Scientist: The site on this STAS-like domain-containing protein from Pseudomonas mixes greasy side chains, charged helices and backbone polar groups. How does an antibody Fv satisfy them all, when burying a polar group without a partner costs energy?

Target: MNAMTIYVAKDFTRMPCVRNREDGKNSGEEFRDEILLPALRTNDQVVVDLDGVLSLGSSFLEEAFGGLVRKGYFTAKELGAKLVLKFQLASYVEETWGYIKIARKES

Starting Fv: VH: EVQLVESGGGLVQPGGSLRLSCEASEITFSNYGMNWVRQAPGKGLEWVSIILSSGLISYADSVKGRFTISRDNSKNTMYLQMNSLRAEDTAVYYCARSERGFTPGFWGQGTLVTVSS VL: QSVLTQPPSVSAAPGQKVTISCSGSSSNNDVYIISWYQQLPGTAPKLLIYDDDERPSGIPDRFSGSKSGTSATLGITGLQTGDEADYYCGTRDKVRNVYVFGGGTKLTVL

Predicted structure:
């Protein structure tokens, strides 16, 4: 039952707004591959704390979180059990879970 | 076998304070989220608060600003500090170790808190 | 905020099967995870089902869980008089990160 918290503003970037590595530094793709996915694979629960970011992009959120499902790393049900999203503005949390829900595994 | 023992319940006047404790017998206490759940006499279950092993804390809206959850992993103990108590806080308070995430899994036997003049 | 709705009561004869429903809000809660709890008279609640359909150790397989869309169902087969209890569903509200219980269902075994 081990658990971990990722503090996005402190541990990654205060400006999570970029989708892919080719679009710039500190992308949703980079966050997913280098931080989020390893944490999910080694912990029973992962808290992603977005409090303290200066802006928050839909492209970043969809790539980091929807991309977990699209790339086939986790199903939406598995993420529902393992992932906790924390942010002061509930609409962003709701939006992110929306991306997880609608994502479909790519071949 | 896991055992959870709540203590600290009792009679208190409105506006008063009370501190509940939940002592766990298991050596892996630090790996689990811990919940408080209450049940008013003759009523259903009402979730109160959680402290995850990751350190995330959450409260029901009905207790925010008045109740504070904490844990001391070296003592295998969770606490609930209850301030500004109201008559509607009267309930049996259960501690519960999470089975997974937030889900209350293994439950103690509860401690009664009565808030009345 | 999530609301879980349960029928206030259900009944069935010993040896029969009964189901108890738990309905949540629709839409973005399609990824919600349901648990079920039994509370025998005068006792603490006990976890029966977690992760929609998983049984903790010690729960007999005559208790089962299922989910379709925003509705979850607890099934109990081979009813015994000792199954008379209150039954609660519960879930995490993933947006607000709070836990919620349904209002409870009293099962009477006649």
């Amino acid at each position: 039952m081990n658990a971990m918290t990722i503090y996005v503003a402190k541990d990654f970037t205060r400006m999570p707004c970029v989708r892919n590595r080719e679009d710039g530094k500190n992308s949703g793709e980079e966050f997913r591959d280098e931080i989020l996915l390893p944490a999910l694979r080694t912990n029973d629960q992962v808290v992603v704390d977005l409090d303290g970011v200066l802006s928050l992009g839909s492209s970043f959120l969809e790539e980091a979180f929807g991309g977990l499902v699209r790339k086939g790393y986790f199903t939406a049900k598995e993420l529902g059990a393992k992932l906790v999203l924390k942010f002061q503005l509930a609409s962003y949390v709701e939006e992110t879970w929306g991306y997880i829900k609608i994502a479909r595994k790519e071949s | 076998e896991v055992q959870l023992v709540e203590s600290g319940g009792g009679l208190v006047q409105p506006g008063g304070s009370l501190r509940l404790s939940c002592e766990a017998s298991e050596i892996t206490f630090s790996n689990y989220g811990m919940n408080w759940v209450r049940q008013a006499p003759g009523k259903g279950l009402e979730w109160v608060s959680i402290i995850l092993s990751s350190g995330l804390i959450s409260y029901a809206d009905s207790v925010k600003g008045r109740f504070t959850i904490s844990r001391d992993n070296s003592k295998n103990t969770m606490y609930l500090q209850m301030n500004s108590l109201r008559a509607e806080d009267t309930a049996v308070y259960y501690c519960a170790r999470s089975e997974r995430g937030f889900t209350p899994g293994f439950w103690g036997q509860g401690t009664l808190v009565t808030v009345s003049s | 905020q999530s609301v879980l709705t349960q029928p206030p009561s259900v009944s069935a004869a010993p040896g029969q099967k009964v189901t108890i429903s738990c309905s949540g809000s629709s839409s973005n809660n399609d990824v919600y995870i349901i648990s079920w709890y039994q509370q025998l008279p005068g006792t603490a609640p006990k976890l029966l089902i977690y992760d929609d359909d998983e049984r903790p150790s010690g729960i007999p397989d005559r208790f089962s869980g299922s989910k379709s869309g925003t509705s979850a169902t607890l099934g109990i087969t081979g009813l015994q008089t000792g199954d008379e209890a209150d039954y609660y569903c519960g879930t995490r509200d993933k947006v607000r990160n709070v836990y919620v219980f349904g209002g409870g269902t009293k099962l009477t075994v006649l």

Colleague: We can follow edits to the parent, the best design so far, numbering each chain sequentially. Every structure and outcome is computed, with no lab measurement behind it.

Scientist: Take light-chain D to L at position 52 and V to R at position 95. The aspartate forms a salt bridge with target K77; the valine rests against target A90 and E94. Would these tighten or loosen the grip?

Colleague: Loosen it greatly, by prediction, leaving no reliable pose. Leucine cannot keep the salt bridge, and arginine may be too long for its spot.

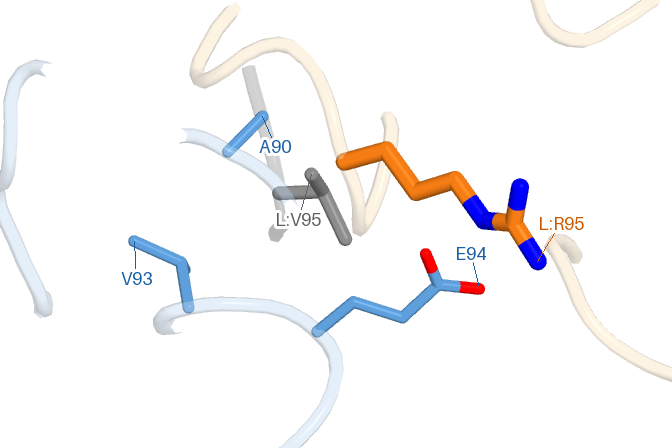
Light-chain V to R at position 95 on the parent's pose, near target A90, V93 and E94, with the old side chain gray, the new orange and the target blue. Here and below, any dashes link polar atoms that lie close in one sampled model; the text counts only contacts that most of the models share.

Scientist: Consider heavy-chain L to T at position 52, which grazes target Q45 and V47, and light-chain N to V at position 97, which hydrogen-bonds to target L85's backbone. Is affinity intact?

Colleague: No, predicted affinity drops sharply, and the pose is uncertain. Valine's side chain cannot hydrogen-bond, which is a plausible cause, though the threonine may contribute.

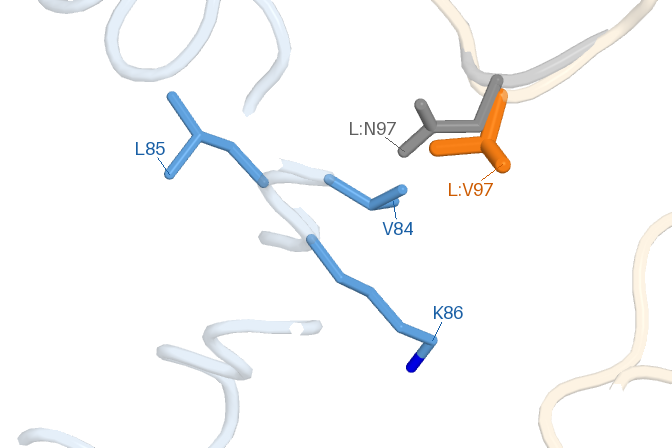
Light-chain N to V at position 97 on the parent's pose, near target V84, L85 and K86.

Scientist: Suppose the parent acquires heavy-chain F to W at position 102, which brushes target V84, and light-chain D to A at position 30, which lacks steady contact. Which way would binding move?

Colleague: Probably nowhere; the prediction stays flat. Tryptophan leans on target V84 and hydrogen-bonds to Q45, while alanine grazes target K101. These contacts bring no evident gain, so the parent stays.

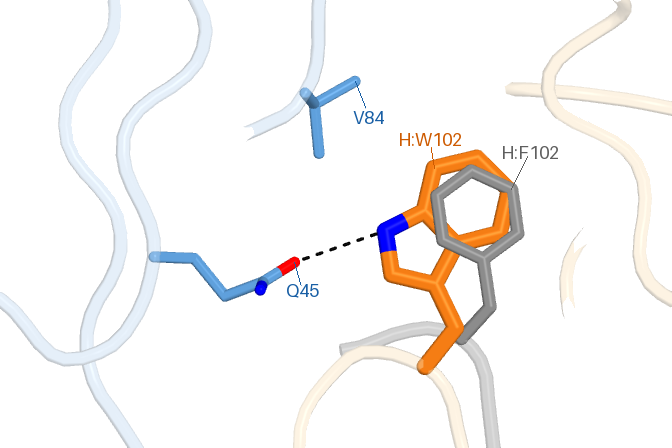
Heavy-chain F to W at position 102, near target Q45 and V84.

Scientist: Try heavy-chain S to R at position 54 and F to N at position 102, plus light-chain V to M at position 31. These touch target A3 and M4, V84 faintly, and W97 and K101, respectively. True or false: this outperforms the parent.

Colleague: False, it is predicted to underperform badly, with no dependable pose. Arginine and methionine may crowd places that shorter residues fit.

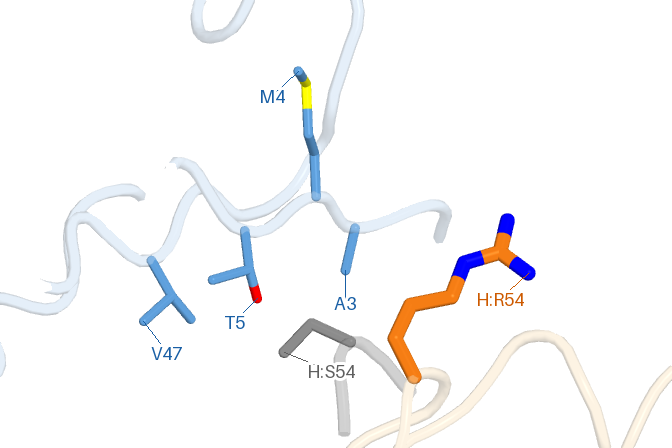
Heavy-chain S to R at position 54 on the parent's pose, near target A3, M4, T5 and V47.

Scientist: Now light-chain S to N at position 27, D to L at position 30 and N to S at position 97. Only the asparagine has a steady contact, with target L85's backbone. Is this a stronger binder?

Colleague: No, a much weaker one in the model, with no clear placement. Serine can hydrogen-bond but may fall short of that backbone; the other edits cloud the explanation.

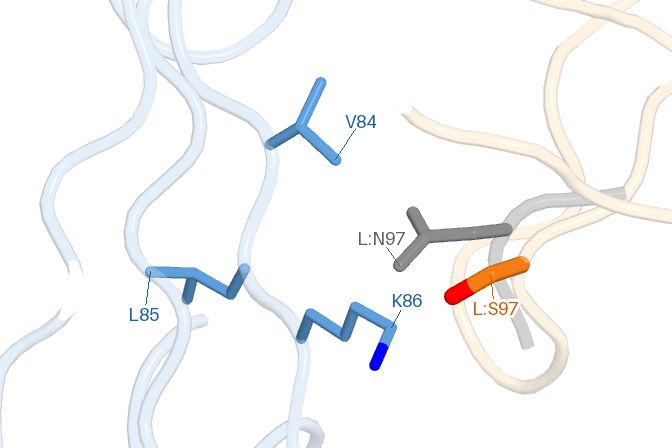
Light-chain N to S at position 97 on the parent's pose, near target V84, L85 and K86.

Scientist: Would light-chain N to G at position 28 and N to R at position 97 tighten or loosen the grip? The first skims target K101; the second bonds to target L85.

Colleague: Loosen it greatly, the model says, and no pose is trustworthy. Arginine may lack asparagine's compact bonding geometry, and glycine could slacken the loop.

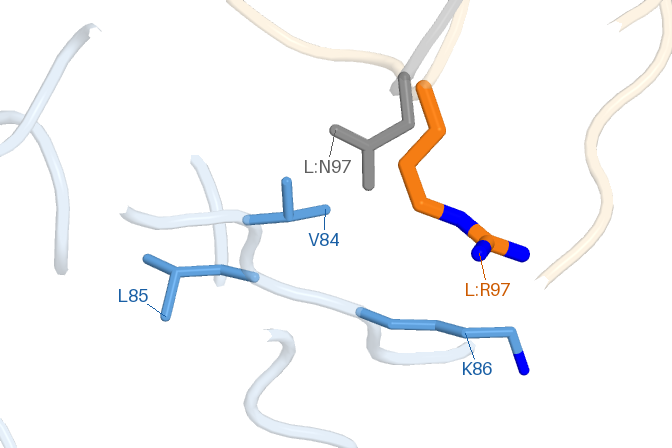
Light-chain N to R at position 97 on the parent's pose, near target V84, L85 and K86.

Scientist: Neither old residue has steady contact in heavy-chain G to N at position 33 and light-chain D to V at position 30. Do these leave affinity intact?

Colleague: Predicted affinity actually increases, making this the parent. Asparagine meets target M1 and hydrogen-bonds to Q45; valine settles against target W97 and K101. Heavy-chain S54 loses target A3. An amide pairing with an amide and a nonpolar group meeting an aromatic ring could both help.

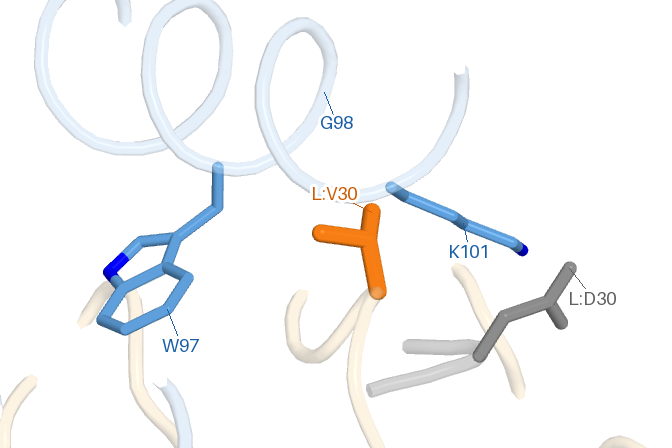
Light-chain D to V at position 30, with the old binder on the new pose, near target W97, G98 and K101.

Scientist: Suppose we make heavy-chain N to L at position 33 and light-chain D to Q at position 52. The asparagine contacts target M1 and Q45; the aspartate pairs with target K77. Where would binding move?

Colleague: Far downward, most likely, in the model. Leucine touches target Q45 without hydrogen-bonding, and glutamine only grazes target K77. New heavy-chain contacts near the target's N-terminus apparently cannot replace those polar links.

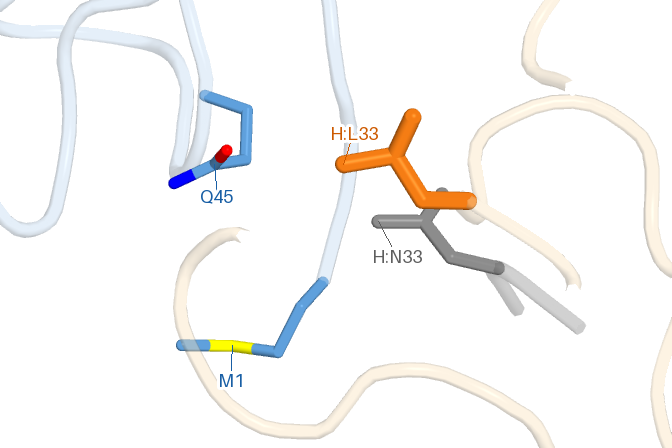
Heavy-chain N to L at position 33, near target M1 and Q45.

Scientist: Take light-chain D to F at position 53, which brushes target K77, and R to L at position 92, which hydrogen-bonds to the backbone of target G80 and L83. True or false: this beats the parent.

Colleague: False, it is predicted to fall far behind, without a credible pose. Arginine can donate to several carbonyls and leucine to none, which may explain it, as may removing an acid near a lysine.

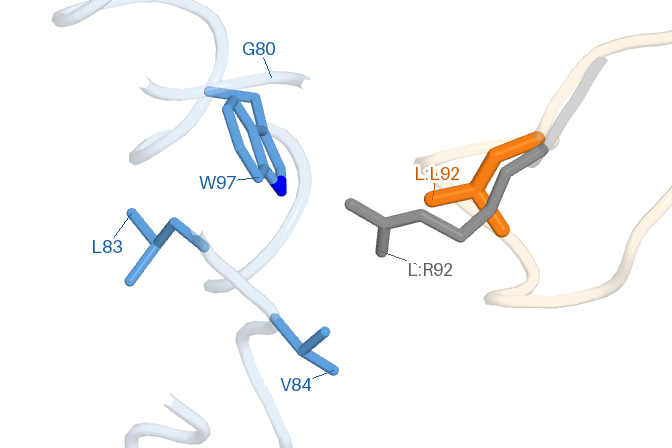
Light-chain R to L at position 92 on the parent's pose, near target G80, L83, V84 and W97.

Scientist: What about heavy-chain L to Y at position 52, which lies against target Q45, and light-chain R to Y at position 92, which holds target G80 and L83? A stronger binder?

Colleague: No, far weaker by prediction. The tyrosines meet target V47 and V84 respectively, and heavy-chain F102 gains contacts. But the arginine's bonds vanish, as does light-chain K94's bond to target W97. Extra packing seems a poor substitute.

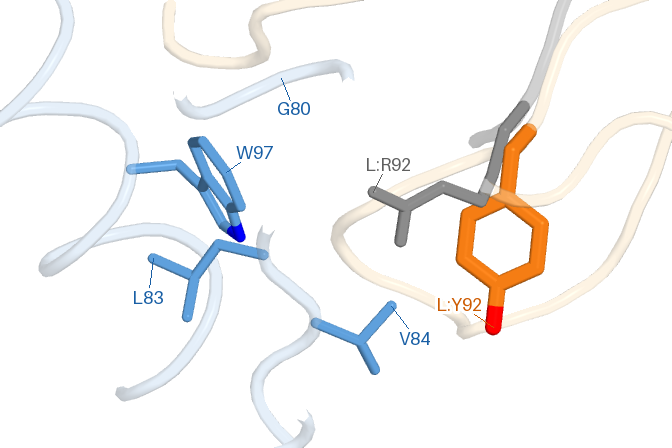
Light-chain R to Y at position 92, near target G80, L83, V84 and W97.

Scientist: Consider heavy-chain G to R at position 101, plus light-chain V to A at position 30 and N to F at position 97. These respectively graze target Q45, touch W97 and K101, and bond to L85. Tighter or looser?

Colleague: Much looser, as modelled, and in a different pose. Arginine reaches target D11, F12, N26 and E30, phenylalanine meets target M4, and alanine has no steady partner. Losing the original contacts may be what lets the binder shift.

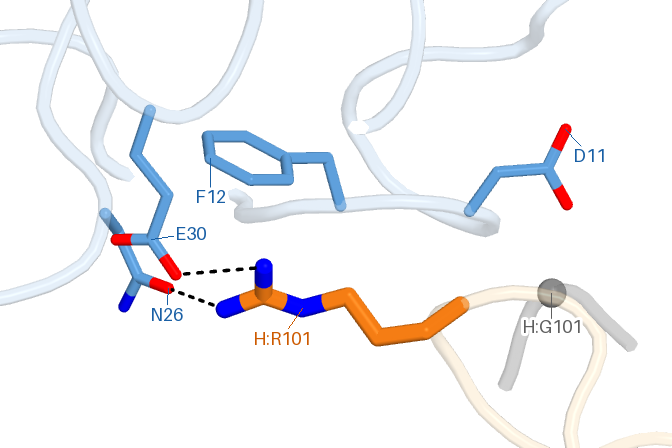
Heavy-chain G to R at position 101, with the old binder on the new pose, near target D11, F12, N26 and E30.

Scientist: Does affinity survive heavy-chain F to L at position 102 and light-chain V to W at position 30? Phenylalanine skims target V84; valine sits against target W97 and K101.

Colleague: No, computed affinity drops steeply. Leucine makes no steady contact, and tryptophan merely brushes target E94 and K101. Its ring may be too large for valine's place.

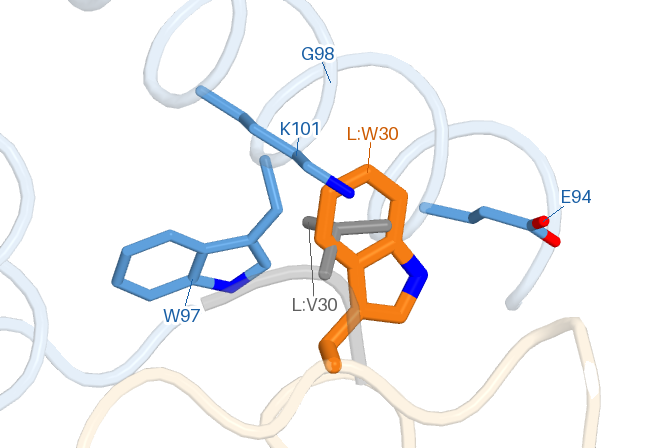
Light-chain V to W at position 30, near target E94, W97, G98 and K101.

Scientist: Imagine heavy-chain S to A at position 98, which lacks steady contact, and light-chain K to Q at position 94, which touches target G80 and W97, bonding to the latter through its backbone. Which way does binding go?

Colleague: Upward, the model expects, so this becomes the parent. Glutamine keeps both interactions with target W97, alanine has no steady partner, and light-chain R92 loses its bond to target G80. The contacts don't explain the gain; removing a positive charge near target lysines might help.

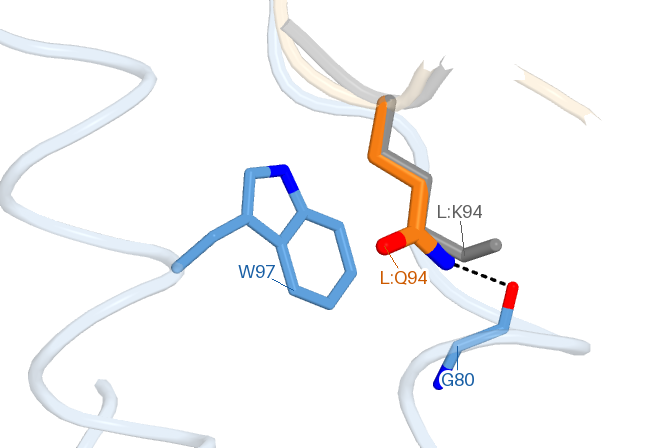
Light-chain K to Q at position 94, near target G80 and W97.

Scientist: Try light-chain S to Y at position 27, which grazes target E94, and V to I at position 95, which meets target A90 and E94. True or false: this outperforms the parent.

Colleague: False, they are predicted to roughly tie, and the parent stays. Tyrosine finds no steady partner and isoleucine repeats valine's contacts, so little seems to change.

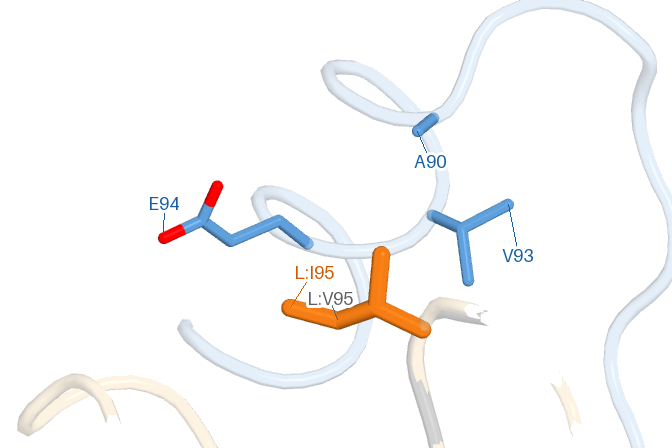
Light-chain V to I at position 95, near target A90, V93 and E94.

Scientist: Now heavy-chain N to S at position 33 and L to H at position 52, plus light-chain D to W at position 51. Asparagine contacts target M1 and Q45, leucine skims target Q45 and V47, and aspartate's backbone bonds to target K77. Is this stronger?

Colleague: No, it is predicted to bind about as well, so we keep the parent. Serine only grazes target Q45, but histidine takes over the hydrogen bond. Tryptophan keeps the backbone bond and covers target K77, E78 and A81, while light-chain D53 loses a salt bridge to K77. Gains and losses may cancel.

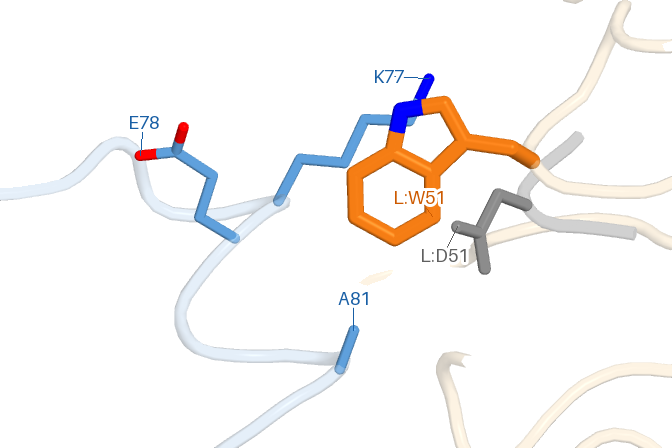
Light-chain D to W at position 51, near target K77, E78 and A81.

Scientist: Would heavy-chain L to S at position 52 and light-chain R to A at position 96 tighten or loosen the grip? Leucine brushes target Q45 and V47; arginine lacks steady contact.

Colleague: Loosen it, by prediction. Serine grazes only target Q45, and alanine has no steady partner. Heavy-chain S54 gains contacts, but light-chain V30 loses a backbone bond to target K101. The smaller residues may support their loops less well.

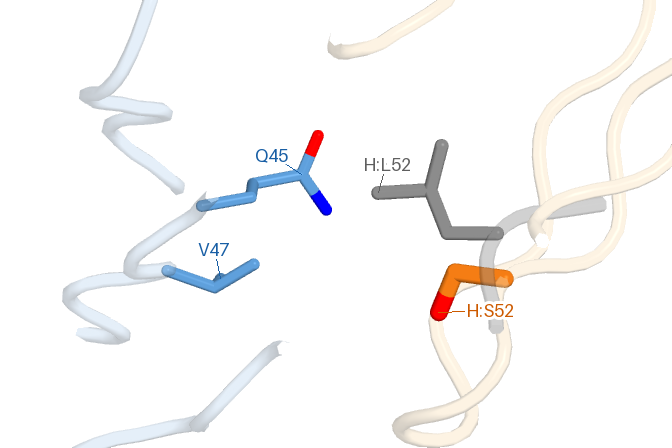
Heavy-chain L to S at position 52, near target Q45 and V47.

Scientist: Take heavy-chain S to T at position 54, plus light-chain V to E at position 95 and R to L at position 96. Serine skims target A3, T5, Q45 and V47, valine meets target A90 and E94, and arginine lacks steady contact. Is affinity intact?

Colleague: Predicted affinity actually rises, and these edits carry forward. Threonine nestles against target A3, M4 and V47, perhaps helped by its extra methyl. Leucine grazes target E94, and light-chain N29 gains contacts with target E94 and W97. Glutamate sits against target E94 despite their like charges, so it may be merely tolerated.

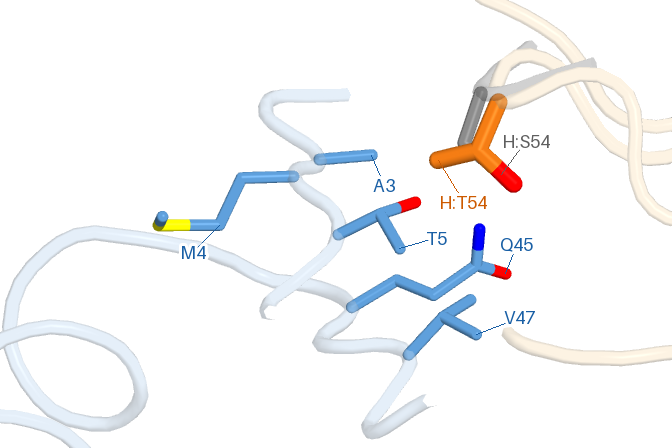
Heavy-chain S to T at position 54, near target A3, M4, T5, Q45 and V47.

Scientist: Which design is best overall?

Colleague: That one, predicted to bind far better than the start. It carries heavy-chain N33, T54 and A98 and light-chain V30, Q94, E95 and L96.

Final Fv: VH: EVQLVESGGGLVQPGGSLRLSCEASEITFSNYNMNWVRQAPGKGLEWVSIILSTGLISYADSVKGRFTISRDNSKNTMYLQMNSLRAEDTAVYYCARAERGFTPGFWGQGTLVTVSS VL: QSVLTQPPSVSAAPGQKVTISCSGSSSNNVVYIISWYQQLPGTAPKLLIYDDDERPSGIPDRFSGSKSGTSATLGITGLQTGDEADYYCGTRDQELNVYVFGGGTKLTVL

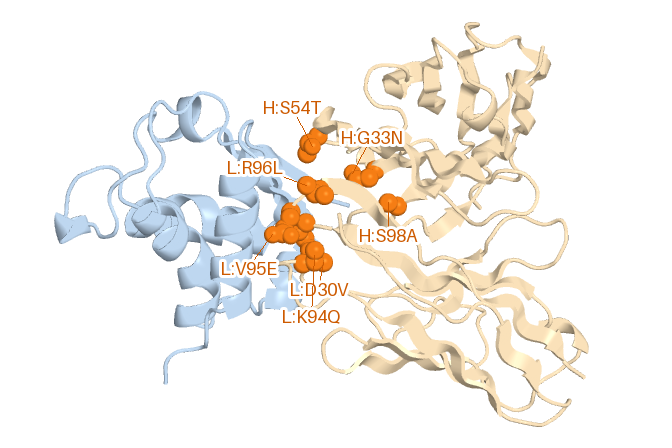
The final complex, with the target pale blue, the binder pale orange and changed side chains as orange spheres.

Scientist: What does this target want from a binder?

Colleague: The predictions favor light-chain polar anchors: R92 bonding to the backbone of target G80 and L83, N97 to that of L85, and D52 pairing with target K77. Every design replacing one fares far worse, though no edit appears alone. They also favor compact nonpolar light-chain residues at positions 30 and 31 and a neutral glutamine at 94, around the target helix bearing W97 and K101.

On the heavy chain, they favor a hydrogen-bond partner for target Q45, such as N33, and a small branched residue at position 54 against target A3, M4 and V47. They disfavor trading the anchors for greasy contacts, and probably bulky side chains at light-chain position 30 or heavy-chain position 54.